Target, a CHCC-type zinc finger domain-containing protein from Alphaproteobacteria: MLECTSLYQNNKGETLEKLPKITNDEGKKRIVISYKKFNCLGASPPHDHPHIYLDMGEKEDIICPYCGTNFEYKA

Starting design, an 87-residue minibinder: SDRADGMAEALVTALANEGDPEEFVRVHARTVARNNVDFLSSEEVREAFAEALKKLAEENPELSEEAIEALKEFADIVVETAEELLQ

The predicted pose of the binder on its target:
């Protein structure tokens, strides 16, 4: 069911709940993705860590502070 | 030190986007420590992480004083929690 109130946004007007949600169930050290803003879950529920919004900004990579996964951006 | 620096950078950006610095600390700090206890088993690594987080907080001109203090508290809680787990 789609929620009628998808207005949760950061201070730049981005709706954080609609960003990609990424899991690393296989335990890879590095995951390549085509976007710089996303939520890391660590693993599929119920083994997920607290969900955290990650934003690479101007960089091409970011490390999740919970699971240590290195996310790399490639267009 | 790359991982410690990277974790600190990610946490600063995440806190800046979450809106409530004290809530961010309450939700994340102890669990970050628990999930990383093996990495944080070295005092040198704990100090590097705490220093990186505090330095980035002080250097970011867009953070409120409340956010800066929250990030410093975050660092202290991570270190203290890791030390408790390691005994």
């Amino acid at each position: 069911m789609l929620e009628c109130t998808s207005l949760y946004q950061n201070n730049k007007g981005e709706t954080l709940e609609k960003l990609p949600k990424i899991t690393n169930d296989e335990g890879k050290k590095r995951i390549v993705i085509s976007y710089k803003k996303f939520n890391c879950l660590g693993a599929s529920p119920p083994h997920d860590h607290p969900h955290i919004y990650l934003d690479m900004g101007e960089k091409e990579d970011i490390i999740c502070p919970y699971c240590g996964t290195n996310f790399e951006y490639k267009a | 030190s790359d991982r410690a620096d990277g974790m600190a950078e990610a946490l600063v950006t995440a806190l800046a986007n979450e809106g409530d610095p004290e809530e961010f600390v309450r939700v994340h700090a102890r669990t970050v420590a628990r999930n990383n206890v093996d990495f944080l088993s070295s005092e040198e690594v704990r100090e590097a992480f705490a220093e990186a987080l505090k330095k980035l907080a002080e250097e970011n001109p867009e953070l409120s004083e409340e956010a800066i203090e929250a990030l410093k508290e975050f660092a202290d809680i991570v270190v203290e929690t890791a030390e408790e787990l390691l005994q």

The site on the target included strand residues I52 to D55 and I62, and loop residues N10, H49, P50, K59, P65 and Y66. Binder helix 1 lay against the strands and target N10, K59 and P65, while helix 2 gathered around target Y66. All structures and binding effects described here were computed, not measured.

## Design 1: T31I

Variant T31I behaved as a severely compromised binder in the prediction. In helix 2, isoleucine packed against target P50 and Y66 just as threonine had, so the contacts did not explain the loss. The added bulk or missing hydroxyl may have mattered.

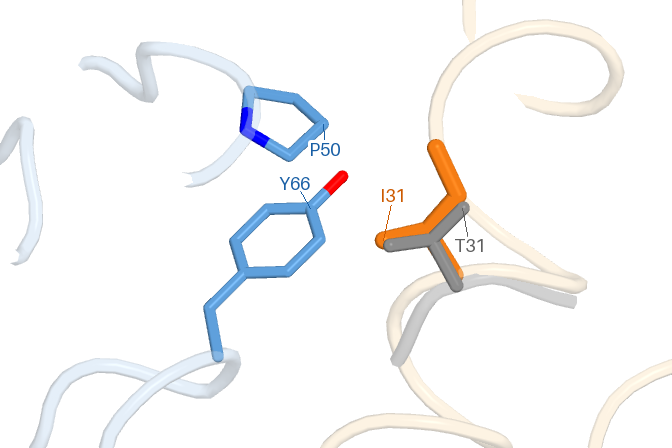
T31I beside target P50 and Y66, with the old side chain gray, the new one orange and target residues blue. Each close-up shows one of several predicted models, with close polar atoms joined by dashes; the discussion ignores those that don't recur across predictions.

## Design 2: E9Y, H28R, T31L

Together, E9Y, H28R and T31L were a large predicted regression from the working design. Binder E9 had formed a salt bridge with target K59, H28 had packed on target I52 and Y66 and hydrogen-bonded to the latter, and T31 had touched target P50 and Y66. The variant could not be placed reliably, and no single change could be blamed.

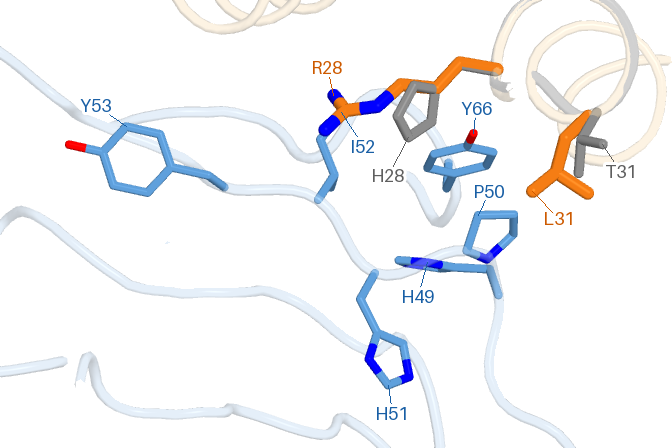
H28R and T31L, overlaid on the earlier pose, near target P50, I52 and Y66.

## Design 3: R3A, N17S, V32A

With R3A, N17S and V32A, predicted binding got much worse. Binder R3 had only grazed the target, but N17 had hydrogen-bonded to target N10 and packed on N10 and Y53, and V32 had rested on target Y66. No dependable complex emerged, possibly because the shorter side chains left gaps along both helices.

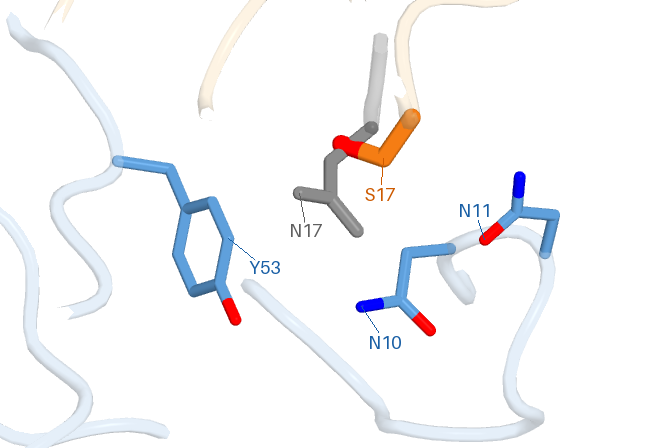
N17S, overlaid on the earlier pose, near target N10, N11 and Y53.

## Design 4: A14S, T31I, A48D

All told, the A14S, T31I, A48D variant was predicted to bind far more weakly, and its placement was uncertain. Binder A14 had packed on target I52, while A48 in helix 3 had no lasting contact. Since T31I was damaging alone, the other changes could not be judged.

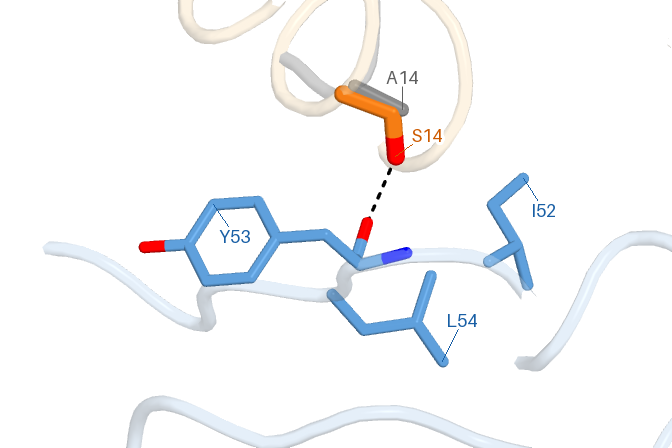
A14S near target I52, Y53 and L54.

## Design 5: N35H

N35H improved predicted binding and was carried into the working design. Asparagine at this helix 2 position had packed on target Y66, whereas histidine reached target H49 as well. The flat imidazole ring probably offered a broader surface to these aromatic neighbors.

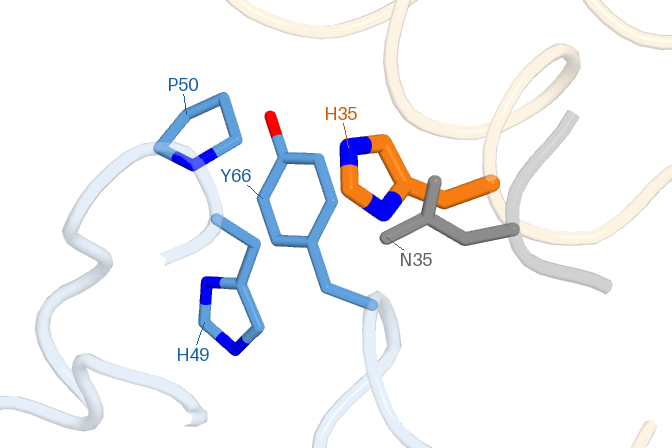
N35H with target H49, P50 and Y66.

## Design 6: N17T, H28V, H35T

The combination of N17T, H28V and H35T was likely a major setback, with no reliable binding geometry. In the working design, N17 packed on target Y53, H28 on target I52 and Y66, and H35 on target H49 and Y66. Short, branched replacements probably lacked the reach of the two rings, and valine could not supply the hydrogen bond to Y66.

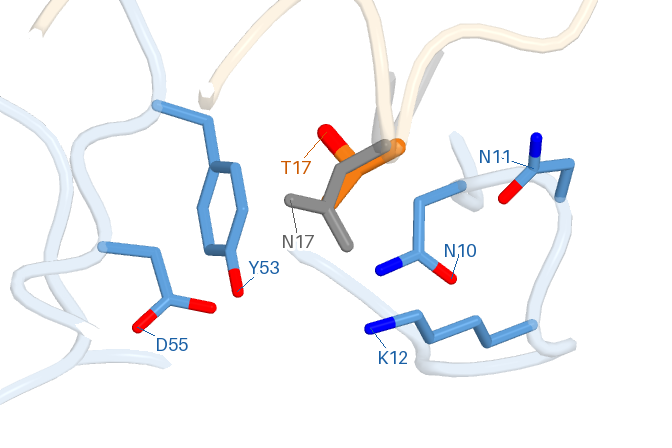
N17T, overlaid on the earlier pose, near target N10, Y53 and D55.

## Design 7: E9K, N17F, T31V

The variant carrying E9K, N17F and T31V was modelled as a much poorer binder. Binder F17 touched target N10 in addition to Y53, and V31 kept the threonine's contacts. K9, however, replaced the salt bridge with a positive charge close to target K59. Repulsion was a plausible contributor, though it was not tested alone.

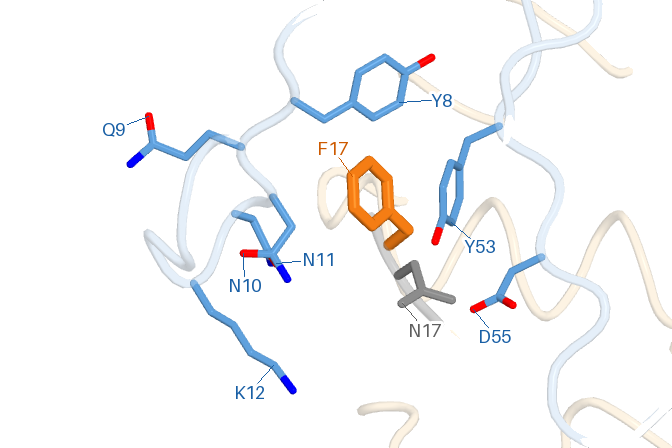
N17F near target N10, N11 and Y53.

## Design 8: D38A

D38A brought no appreciable change in predicted binding and was not kept. Neither aspartate nor alanine at this helix 2 position made sustained contact with the target.

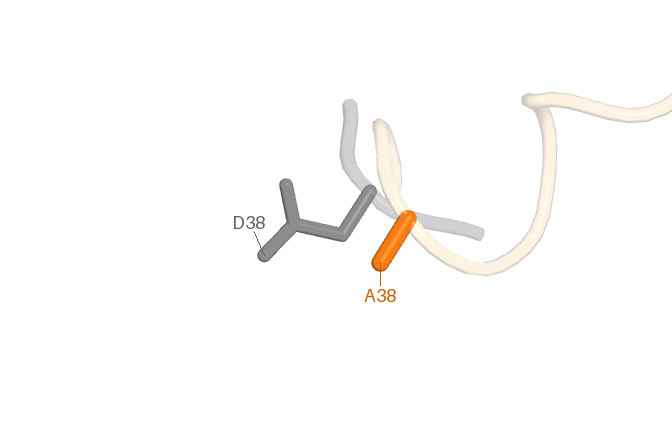
D38A, with no target residue close enough to be drawn.

## Design 9: E9L

With E9L, predicted binding got worse. Leucine packed against target K59 but could not pair with its charge as glutamate had. Nonpolar contact apparently did not make up for the salt bridge.

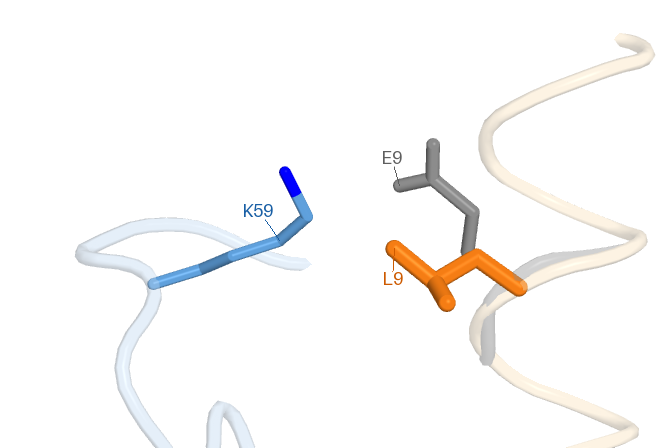
E9L beside target K59.

## Design 10: T13N, N17M, V32I

The T13N, N17M, V32I variant was predicted to bind more strongly and became the working design. Where T13 had only brushed target D55, N13 hydrogen-bonded to its backbone. Binder N17 had packed on target Y53, but the longer, flexible M17 lay across L16, Y53, L54 and D55 and made a backbone hydrogen bond to target N10.

In helix 2, I32 added target P65 to the valine's contact with Y66. Binder E9 also gained packing on target K59. Each change added contact, so the credit belonged to the set.

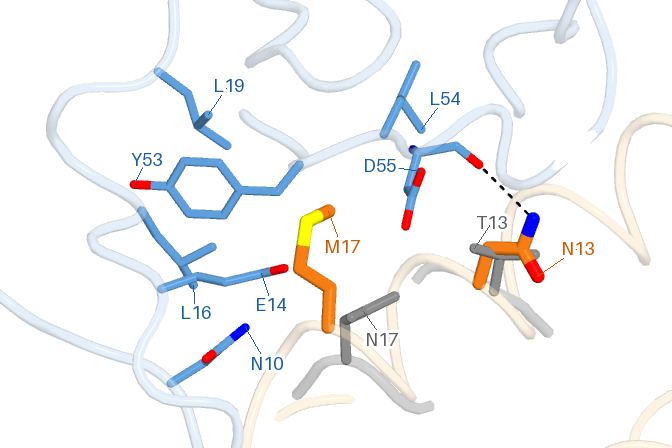
N17M and T13N with target N10, L16, Y53, L54 and D55.

## Design 11: H28V

H28V sharply reduced predicted binding and left no trustworthy pose. Histidine had both packed against target I52 and Y66 and hydrogen-bonded to Y66. Valine, shorter and nonpolar, presumably could not fill both roles.

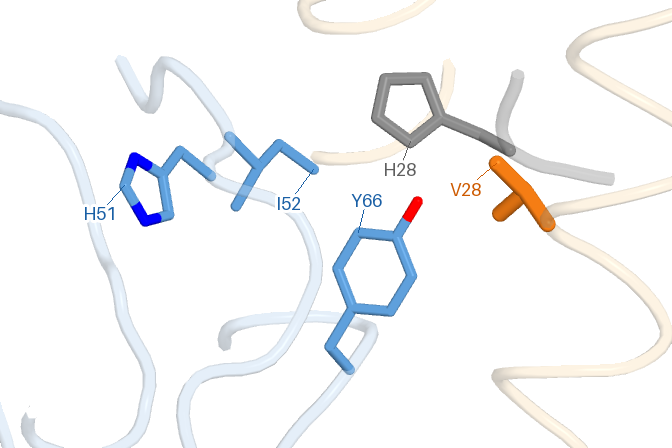
H28V near target H51, I52 and Y66.

## Design 12: M17N, I32V, R34K

M17N, I32V and R34K together were likely a step backward. Binder N17 hydrogen-bonded to target N10 and, backbone to backbone, to N11, but lost the methionine's packing on L16, L54 and D55. V32 lost target P65, and position 34 stayed off the interface. Because N13 was retained, the result suggested that packing by M17, I32 or both had contributed to the earlier gain.

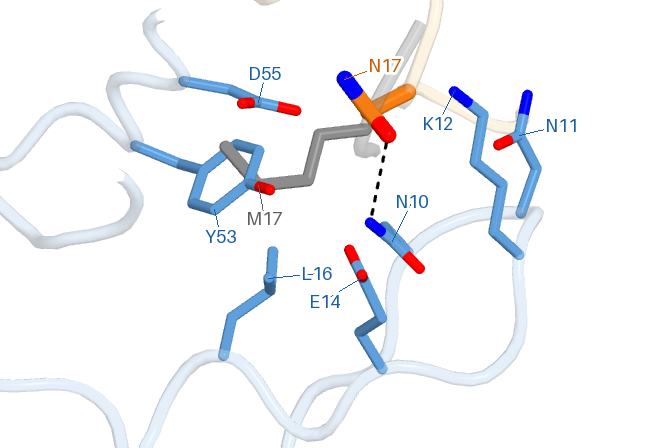
M17N near target N10, N11, L16, Y53 and D55.

## Design 13: H28W

Variant H28W was computed to be a badly impaired binder, with no credible placement. Tryptophan offered a ring and a hydrogen-bond donor, but was probably too large for the histidine's place against target I52 and Y66. Alongside H28V, this pointed to a need for histidine's particular size and polarity.

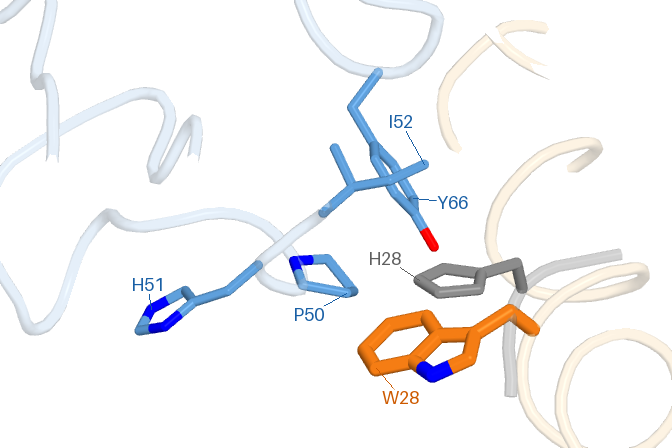
H28W, overlaid on the earlier pose, near target P50, I52 and Y66.

## Design 14: A10R

A10R was a steep predicted decline from the working design, and the complex could not be modelled with confidence. The alanine, in helix 1, had sat against target I62 and P65. This close, nonpolar spot probably had no room for a long, charged side chain.

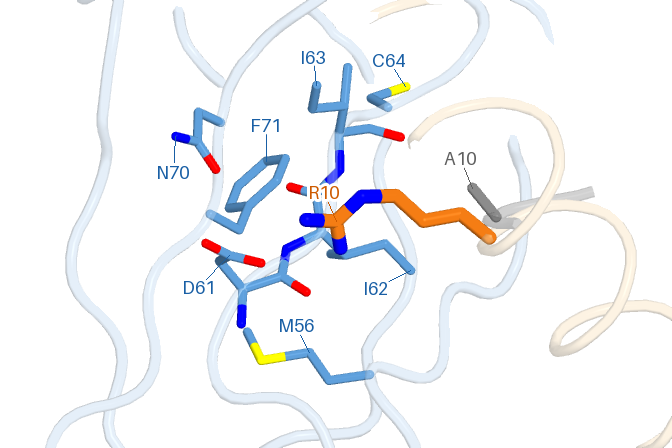
A10R, overlaid on the earlier pose, near target M56, I62 and I63.

## Design 15: E9G, A14L, H28F

For E9G, A14L and H28F, expected binding fell heavily and the pose was unresolved. Glycine removed the side chain that paired with target K59, leucine added bulk where alanine had met target I52, and phenylalanine could not hydrogen-bond to target Y66. Any of these could have contributed.

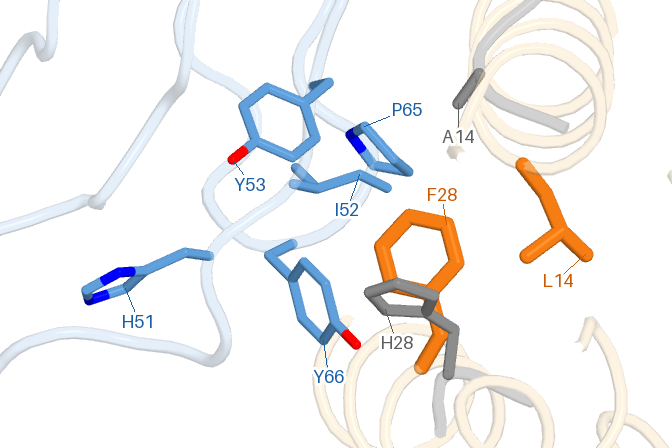
H28F and A14L, overlaid on the earlier pose, near target I52, P65 and Y66.

## Design 16: T31P

The T31P variant was predicted to bind more tightly and was kept. Proline still packed on target Y66 but no longer on P50, which binder H35 now touched instead. The compact ring may have let helix 2 settle differently against these loops, although proline usually strains a helix. Since proline also lacks a hydroxyl, shape seemed the likelier reason for the loss with T31I.

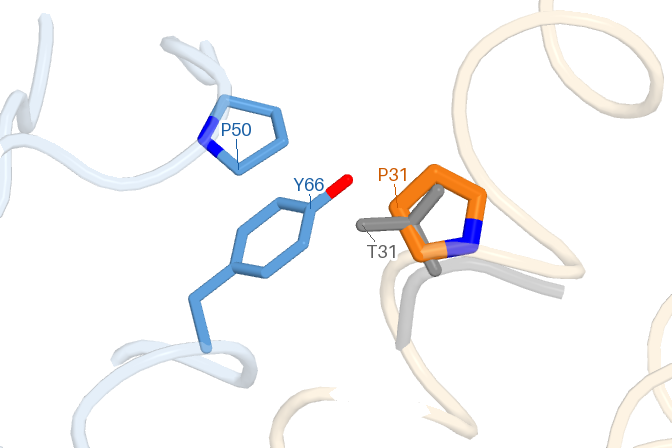
T31P with target P50 and Y66.

## Final design and target preferences

Design 16 was the best overall, carrying T13N, N17M, T31P, V32I and N35H. Its modelled interface was confident, and its predicted binding was far better than that of the starting design.

Final sequence: SDRADGMAEALVNALAMEGDPEEFVRVHARPIARHNVDFLSSEEVREAFAEALKKLAEENPELSEEAIEALKEFADIVVETAEELLQ

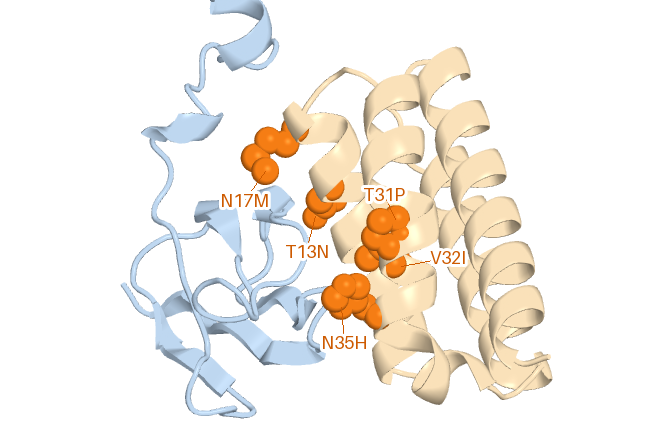
The final complex, with the target pale blue, the binder pale orange and side chains that differ from the start as orange spheres.

The predictions favored close packing around target P65 and Y66. On binder helix 2, this meant histidine at 28 to pack and hydrogen-bond, compact proline at 31, and histidine at 35 to reach target H49 and P50. Binder M7, L11 and N36, which were never varied, also engaged P65.

On helix 1, they favored glutamate at 9 opposite target K59 and small alanine at 10 against target I62 and P65. A14 remained against target I52, although it was never changed alone. N13, methionine at 17 spanning target L16 and Y53 to D55, and helix 2's I32 were favored as a group.

The predictions argued against losing the negative charge at binder position 9, placing a long, charged side chain at 10, replacing H28, or using isoleucine at 31. Removing a charge away from the interface, at 38, offered no predicted gain.